# Tuning a nanobody against a Pseudomonas NIPSNAP domain-containing protein

The surface this nanobody covered was a mostly helical patch, with a neighbouring strand, on a NIPSNAP domain-containing protein from Pseudomonas. It offered exposed leucine and valine side chains among polar and charged ones. Every structure and every effect on binding here came from computation, not from experiment.

Target sequence: MITCHVRYVIDPYQLTEFEAYAKAWLDIVERLGGTHHGYFLPSEGASNIAYCLFSFPSLADYESYRHIALTDPQSTALVESLVQKKFIVSYERSFLRPLLP

Starting nanobody: EVQLVESGGGVVQPGGSLRLSCAASGFTTNNRVMYWYRQAAGIERELIASILTDRYIGYVDSVKGRFTISRDNSENTMYLQMNSLRAEDTGLYYCAALTIREVDGVLHYDGFYWGQGTLVTVSS

The two are predicted to dock like this:
């Protein structure tokens, strides 16, 4: 089991666009074989930093997911919207070993 | 510089076939996700097919089973074989490539690169 942690730097004027994007990825990750643990949006503190966590059985399964997502029509529409509107300034990904109860 | 040039469009009868080509320069196609889009008059451009490798290919439902995307790495060229063409397939067909850079664990989106398009007309 491997967990991907993503830190997003968001355009603060486009938080609504980011939220719609994130909501769609909740369903897509699950459809493509992952387990999504949710998005964590700005509340108090920094107004433009968000996080998400999702898991796959292995790094190999994560790599397959990435390749499938790049050619999945629903995912491609989201990436096209992101590239056009630029509501995410950058991503940072980390791969973590989960420690669960 | 990335350049994409489409060719192979034309006029064809319903039920006919066409093969479109997208010649790429300024990068190698075997390391990029490549796409075919189409645009009918008065409508926004829509994705129809995508390829990363021979194992990772995507189609929208309206073209599944009729269209086949492929590439020839030796020619740096992507293809779209279109069979069983219908009147609703009429439009301007674009190839596109997505570029993403990763620097020190941080992803940056460079954008989509677009060709100029090739016209496909399906009419009786």
């Amino acid at each position: 089991m491997i967990t991907c942690h993503v830190r997003y730097v968001i355009d603060p004027y486009q938080l609504t666009e980011f939220e719609a994007y994130a909501k769609a990825w909740l369903d897509i990750v699950e459809r493509l074989g992952g387990t999504h643990h949710g998005y964590f949006l700005p509340s108090e503190g920094a107004s433009n930093i968000a996080y998400c966590l999702f898991s796959f059985p292995s790094l190999a399964d994560y790599e397959s997911y990435r390749h499938i997502a790049l050619t999945d029509p629903q995912s491609t529409a989201l990436v096209e919207s992101l590239v056009q509107k630029k509501f995410i300034v950058s991503y940072e990904r980390s791969f973590l070993r989960p420690l669960l109860p | 510089e990335v350049q994409l040039v489409e060719s192979g469009g034309g006029v064809v009868q319903p039920g006919g076939s066409l093969r479109l080509s997208c010649a790429a320069s300024g990068f190698t196609t075997n390391n990029r996700v490549m796409y075919w889009y189409r645009q009918a008059a008065g409508i926004e451009r829509e994705l129809i097919a995508s390829i990363l490798t021979d194992r990772y290919i995507g189609y929208v439902d309206s073209v599944k089973g009729r269209f086949t995307i492929s590439r020839d790495n030796s020619e740096n060229t992507m293809y779209l074989q279109m069979n069983s063409l219908r009147a609703e397939d009429t439009g301007l067909y674009y190839c596109a490539a997505l570029t993403i850079r990763e620097v020190d664990g941080v992803l940056h989106y460079d954008g989509f690169y677009w060709g100029q398009g090739t016209l496909v007309t399906v009419s009786s």

Numbering is sequential along each chain rather than by an antibody scheme. Target residues are labelled as such, and all others are the binder's.

## CDR3 at the target strand

Step 1 made three CDR3 substitutions, V106Q/H108Y/D110L, and predicted affinity improved. V106 had only grazed target S90 and Y91, whereas Q106 rested against target E92. Position 108 had no stable contact before or after, and L110 merely brushed target V83, which Y109 stopped packing against. No single substitution could be credited, and all three entered the running best.

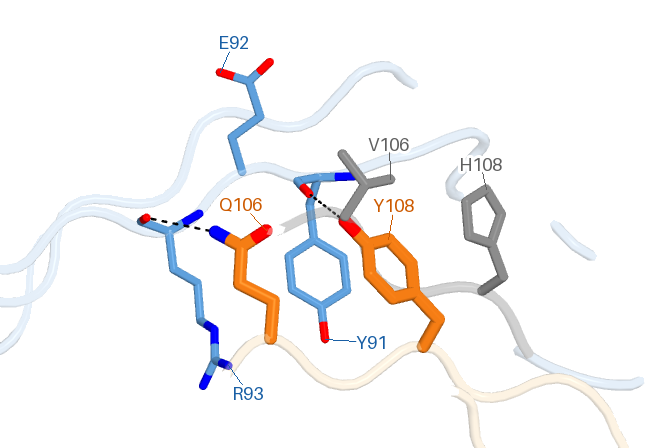
V106Q and H108Y near target Y91, E92 and R93, with the old binder laid onto the new pose, old side chains gray, new ones orange and target residues blue. In every panel, a dashed line is a polar contact in that particular model; the description keeps to bonds found in a majority of the models.

Step 2, the reversion Q106V, was predicted to be affinity-preserving. Valine lay against target E92 as glutamine had, and L107 gained packing and a backbone hydrogen bond with target Y91. The earlier gain therefore probably did not depend on glutamine, although Q106 stayed.

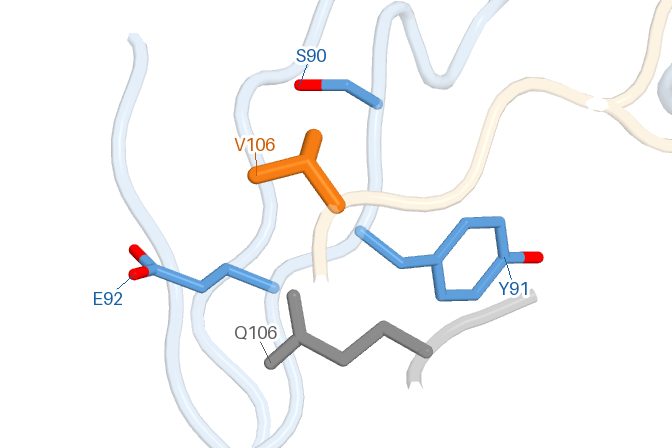
Q106V near target S90, Y91 and E92, with the old binder laid onto the new pose.

## CDR2 and CDR3 along the helices

In step 3, the S50N/I57N/Y109N variant was expected to bind worse. N50 traded serine's hydrogen bond to the target T71 backbone for one to target T76, while position 57 remained peripheral. Y109 had covered target V79 and L82, but N109 found no lasting partner. Removing a ring from that hydrophobic patch was a plausible cost, though it was not tested alone.

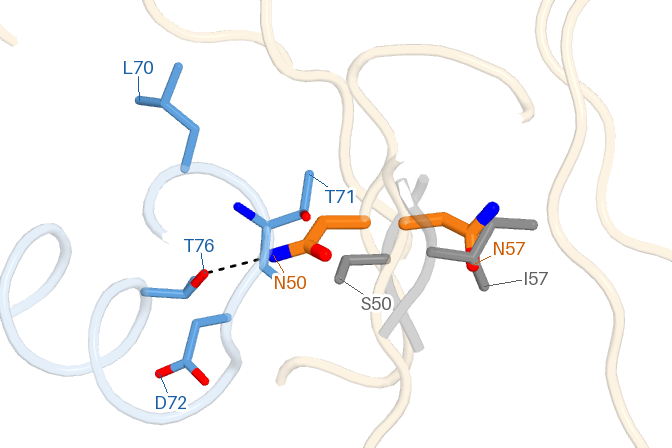
S50N and I57N beside target L70, T71, D72 and T76.

Step 4 tried T53D/G111N, and its computed affinity came out about even with the running best. Neither residue at 53 engaged the target, and position 111 only skimmed target V83 either way, which may explain the tolerance. The pair was not kept.

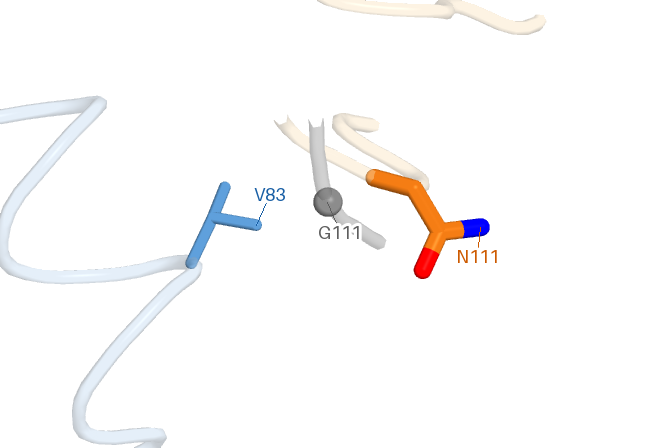
G111N beside target V83.

## CDR3 around target R66 and R93

In step 5's D104G/L107F variant, the modelled interaction was strengthened. L107 had been in only light contact, but F107 lay against target R66 and R93 and made backbone hydrogen bonds with target Y91 and R93. Y35 also gained a hydrogen bond to the target L70 backbone. Aromatic rings pair well with arginine's flat, charged end, so phenylalanine probably helped, though G104 could have relaxed the loop without touching the target. Both substitutions were carried forward.

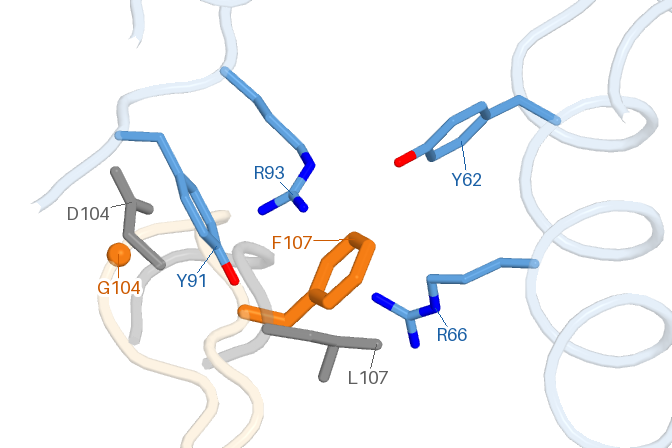
L107F and D104G with target Y62, R66, Y91 and R93.

Step 6, F107L/Y108H/L110E, made for a worse predicted binder. L107 reached target R66 and L70 but lost both contacts with target R93. H108 hydrogen-bonded to target Y91 without tyrosine's packing, and E110 put a charge near hydrophobic target V83. The result fitted a role for the ring at 107 without isolating it.

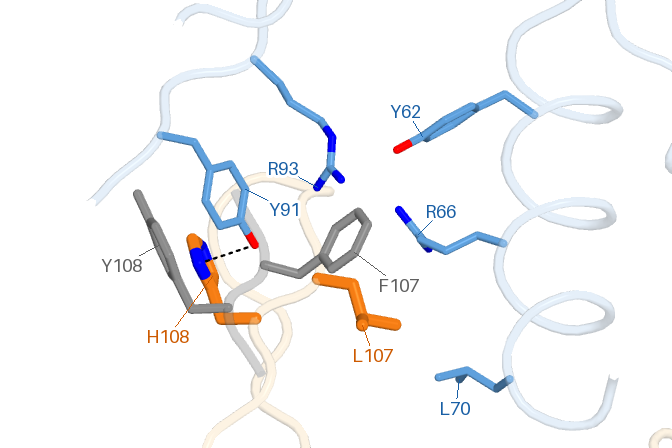
F107L and Y108H among target R66, L70, Y91 and R93.

## The base of CDR3 and target V79

Step 7 was L98Y, after which predicted affinity was sharply reduced. Tyrosine kept leucine's contact with target V79 and added target L70. However, I100 came off target L70, and the salt bridge from E102 to target R66 disappeared. The larger side chain may have pushed the rest of the loop out of place.

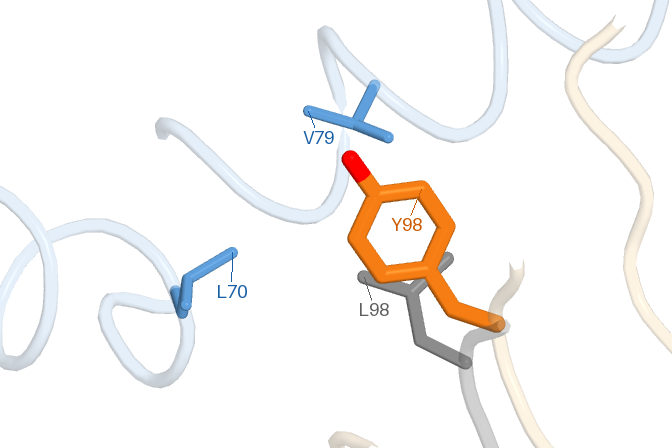
L98Y with target L70 and V79.

Step 8, L98V, was computed to be strongly affinity-lowering. Valine no longer held target V79, and Y35 lost its hydrogen bond to the target L70 backbone. Taken with tyrosine, this suggested a site that needed leucine's reach and had little room for more. L98 stayed.

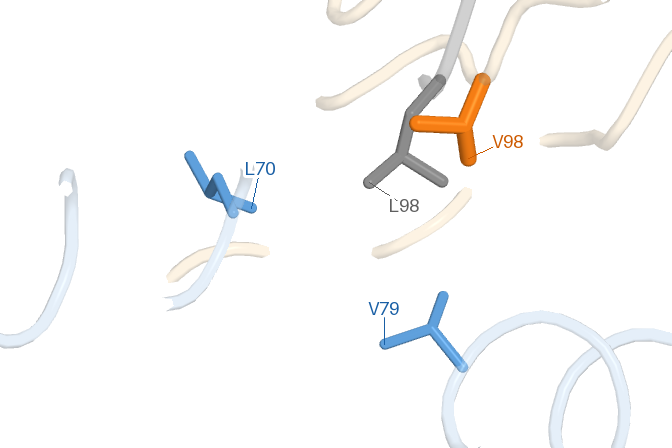
L98V with target L70 and V79.

## The middle of CDR3

In step 9, the G105M variant was expected to bind about equally well. Methionine reached target F95, where glycine had made no stable contact. That extra hydrophobic contact brought no clear benefit, for reasons the contacts did not reveal, and G105 was retained.

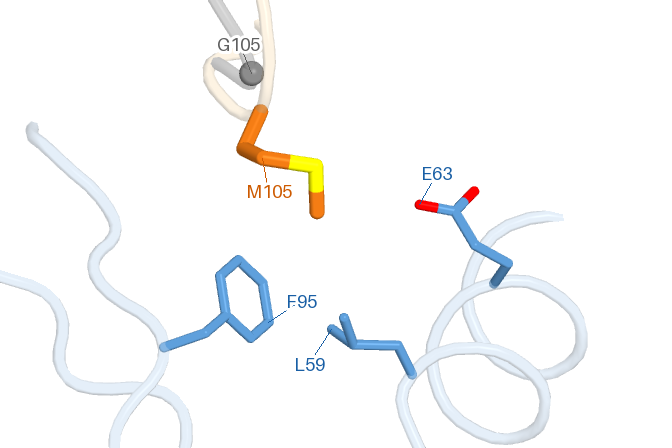
G105M near target L59, E63 and F95.

Step 10 tried Y108V, whose modelled affinity came out behind the running best. Tyrosine had leaned on target Y91 and hydrogen-bonded to its backbone, while valine hardly reached it. Next door, F107 lost its backbone hydrogen bond with target R93. A ring at 108 may have helped seat this stretch against the strand.

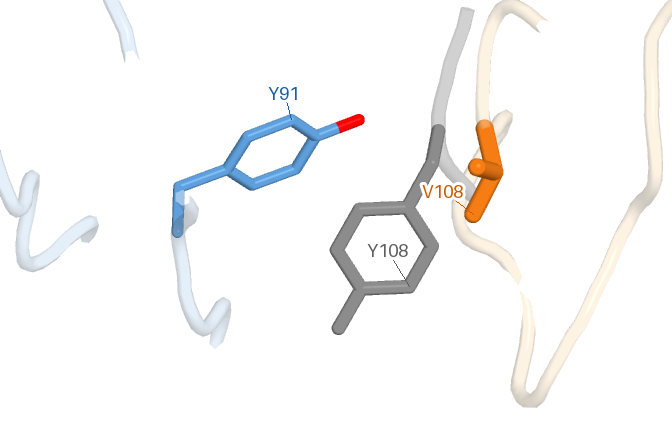
Y108V beside target Y91.

## Around target L70 and V83

With L52V in step 11, the predicted interaction was strengthened. In CDR2, L52 had contacted target H67, and V52 met both target H67 and L70. Y56 gained packing and a hydrogen bond at target S64, and Y109 reached target L70. The shorter side chain perhaps let the binder settle more snugly there, even though Y37 let go of target E80 and S50 lost its hydrogen bond to target T71. V52 joined the running best.

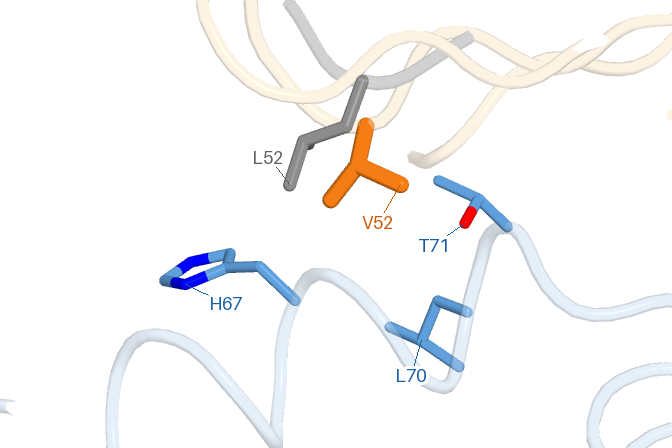
L52V with target H67, L70 and T71.

Step 12, L98F, made for a much worse binder in the prediction. Leucine by now touched target L70 and V79, and phenylalanine added target V83. Yet E102 lost its salt bridge to target R66, and Q106 came away from target R93. Since phenylalanine has no hydroxyl, bulk looked like the problem shared by both aromatics at 98.

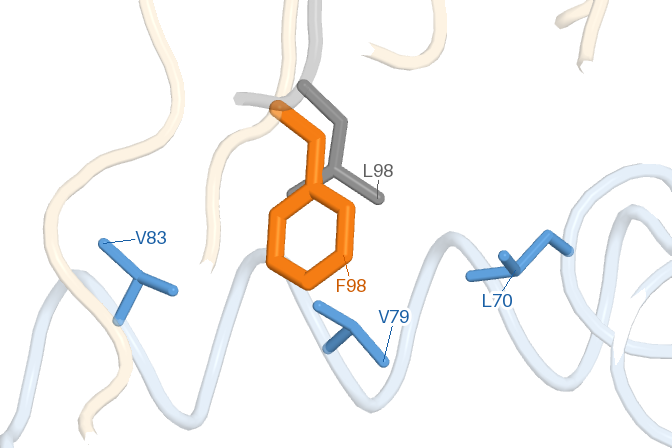
L98F with target L70, V79 and V83.

After V33L/L110F in step 13, computed affinity was greatly reduced. L33 in CDR1 pressed on target L70, which valine had only grazed, while F110 stayed as marginal to target V83 as leucine had been. V52 left target H67, and Y56 lost its hydrogen bond to target S64. Added bulk may have unsettled CDR2, but the two substitutions were not separated.

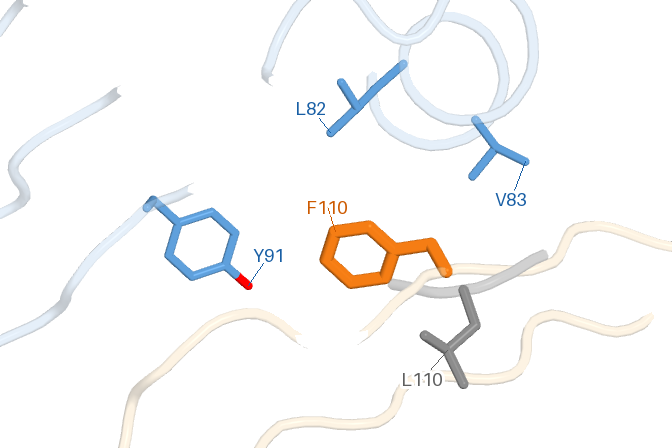
L110F near target L82, V83 and Y91.

## Aromatic side chains across the three loops

Step 14's variant, Y35L/Y56S, was predicted to be strongly affinity-lowering. L35 still met target T76, but its side chain could not hydrogen-bond to the target L70 backbone. Y56 had spanned target S64, H67 and I68, whereas serine only brushed target T71. Each tyrosine had supplied both packing and a hydrogen bond, and new contacts from Y37, S50 and V60 apparently could not compensate.

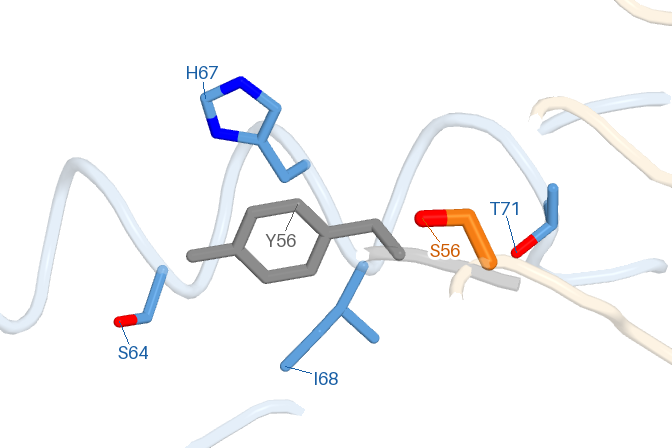
Y56S with target S64, H67, I68 and T71.

In step 15, the V33L/Y109W variant was expected to bind far worse. L33 again met target L70. Tryptophan gave up tyrosine's contact with that residue and spread over target V79, L82, V83 and Y91. Meanwhile, E102 lost its salt bridge and Q106 lost its hold on target R93. L33 was common to this step and step 13, making it a suspect, but tryptophan could also have displaced CDR3.

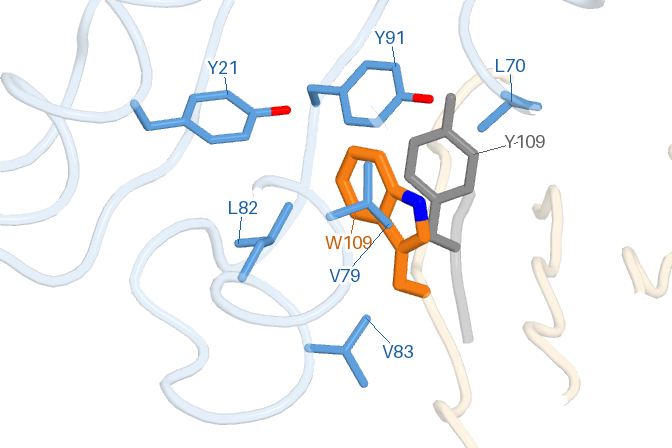
Y109W among target L70, V79, L82, V83 and Y91.

Step 16 tried Q106I/Y108H, and predicted affinity came out roughly level with the running best. Q106 had contacted target E92 and R93, hydrogen-bonding to the latter's backbone, while isoleucine lay against target R93 and F95. H108 kept the packing on target Y91 and added a hydrogen bond, so histidine's ring seemed a workable stand-in here. Neither substitution was adopted.

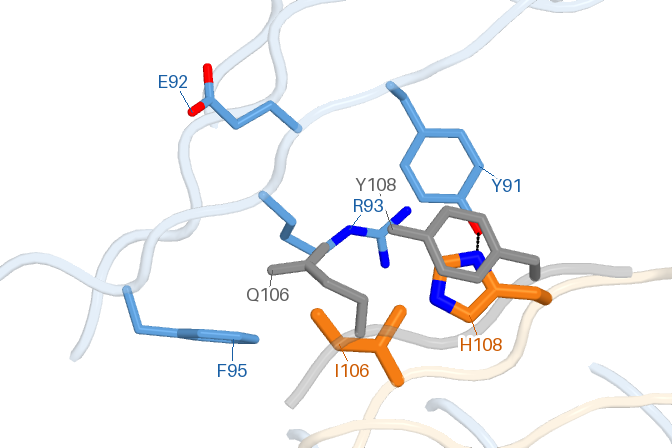
Q106I and Y108H along target Y91, E92, R93 and F95.

In step 17's Y35I/Y56A/F107Q variant, the modelled interaction was severely weakened. I35 lost tyrosine's contacts with target L70 and T76, and A56 managed only glancing contact with target H67 and T71. Q107 hydrogen-bonded to target R66 but no longer packed against either arginine. Three rings went at once, so their shares of the loss were unknown.

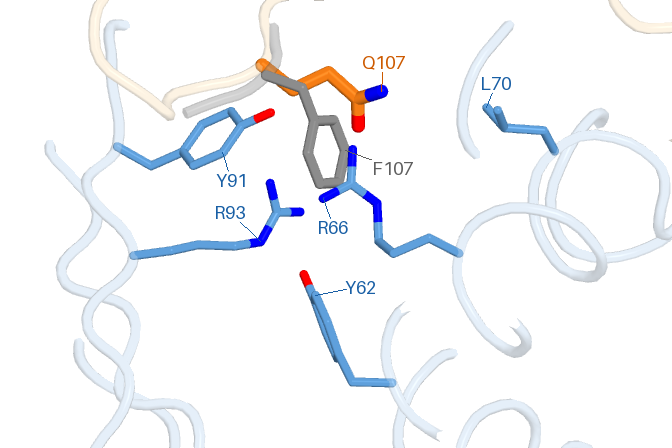
F107Q among target Y62, R66, L70, Y91 and R93.

Step 18, Y56F, made for a worse predicted binder. Phenylalanine still covered target S64, H67 and I68, but could not hydrogen-bond to the serine. Only the hydroxyl had been removed, which pointed to that bond being useful, although CDR3 contacts around target R93 shifted too. Y56 stayed.

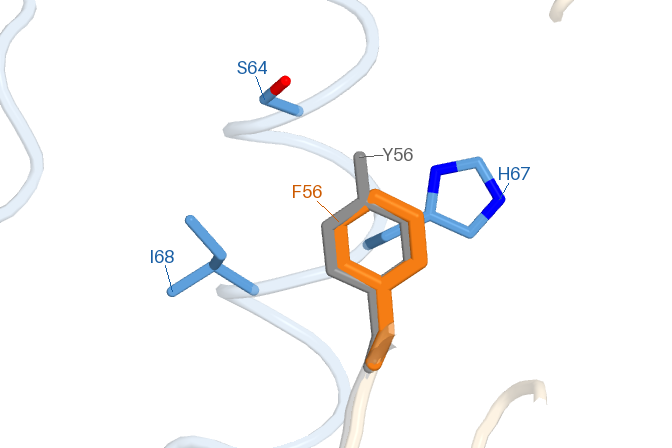
Y56F with target S64, H67 and I68.

## The whole interface

The best design overall came from step 11. It carried L52V/D104G/V106Q/L107F/H108Y/D110L, had a confidently modelled interface, and was predicted to bind far better than the starting nanobody.

Final sequence: EVQLVESGGGVVQPGGSLRLSCAASGFTTNNRVMYWYRQAAGIERELIASIVTDRYIGYVDSVKGRFTISRDNSENTMYLQMNSLRAEDTGLYYCAALTIREVGGQFYYLGFYWGQGTLVTVSS

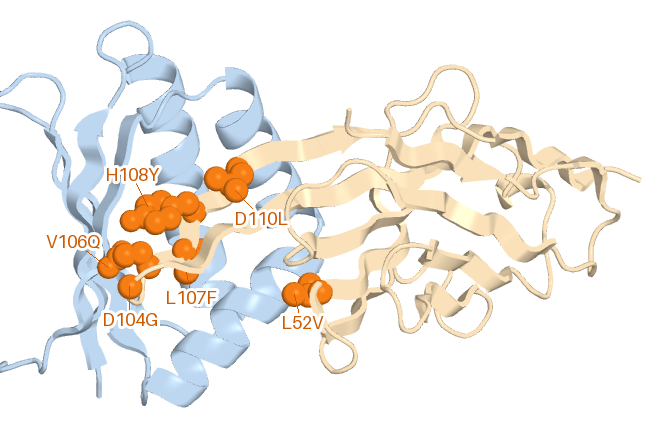
The final complex, with the target pale blue, the binder pale orange and side chains that differ from the start as orange spheres.

On the helices, the predictions favored closely fitted aliphatic side chains: valine at 52 against target H67 and L70, and leucine at 98 against target L70 and V79. Around these they favored tyrosines, most clearly at 56, where the hydroxyl reached target S64. Support for Y35 and Y109 came only from combined substitutions. F112 and W114 covered the area around target E80 but were never varied.

Toward the strand, the predictions favored phenylalanine at 107 against target R66 and R93, and a ring at 108 against target Y91, while positions 105 and 106 were more forgiving. They argued against enlarging or shortening L98, stripping the interface aromatics, and adding bulk at 33 together with 109 or 110. Larger side chains often gained local contacts while others, such as the salt bridge from E102 to target R66, were lost, so the favored residue was one that fitted its site and left its neighbours engaged.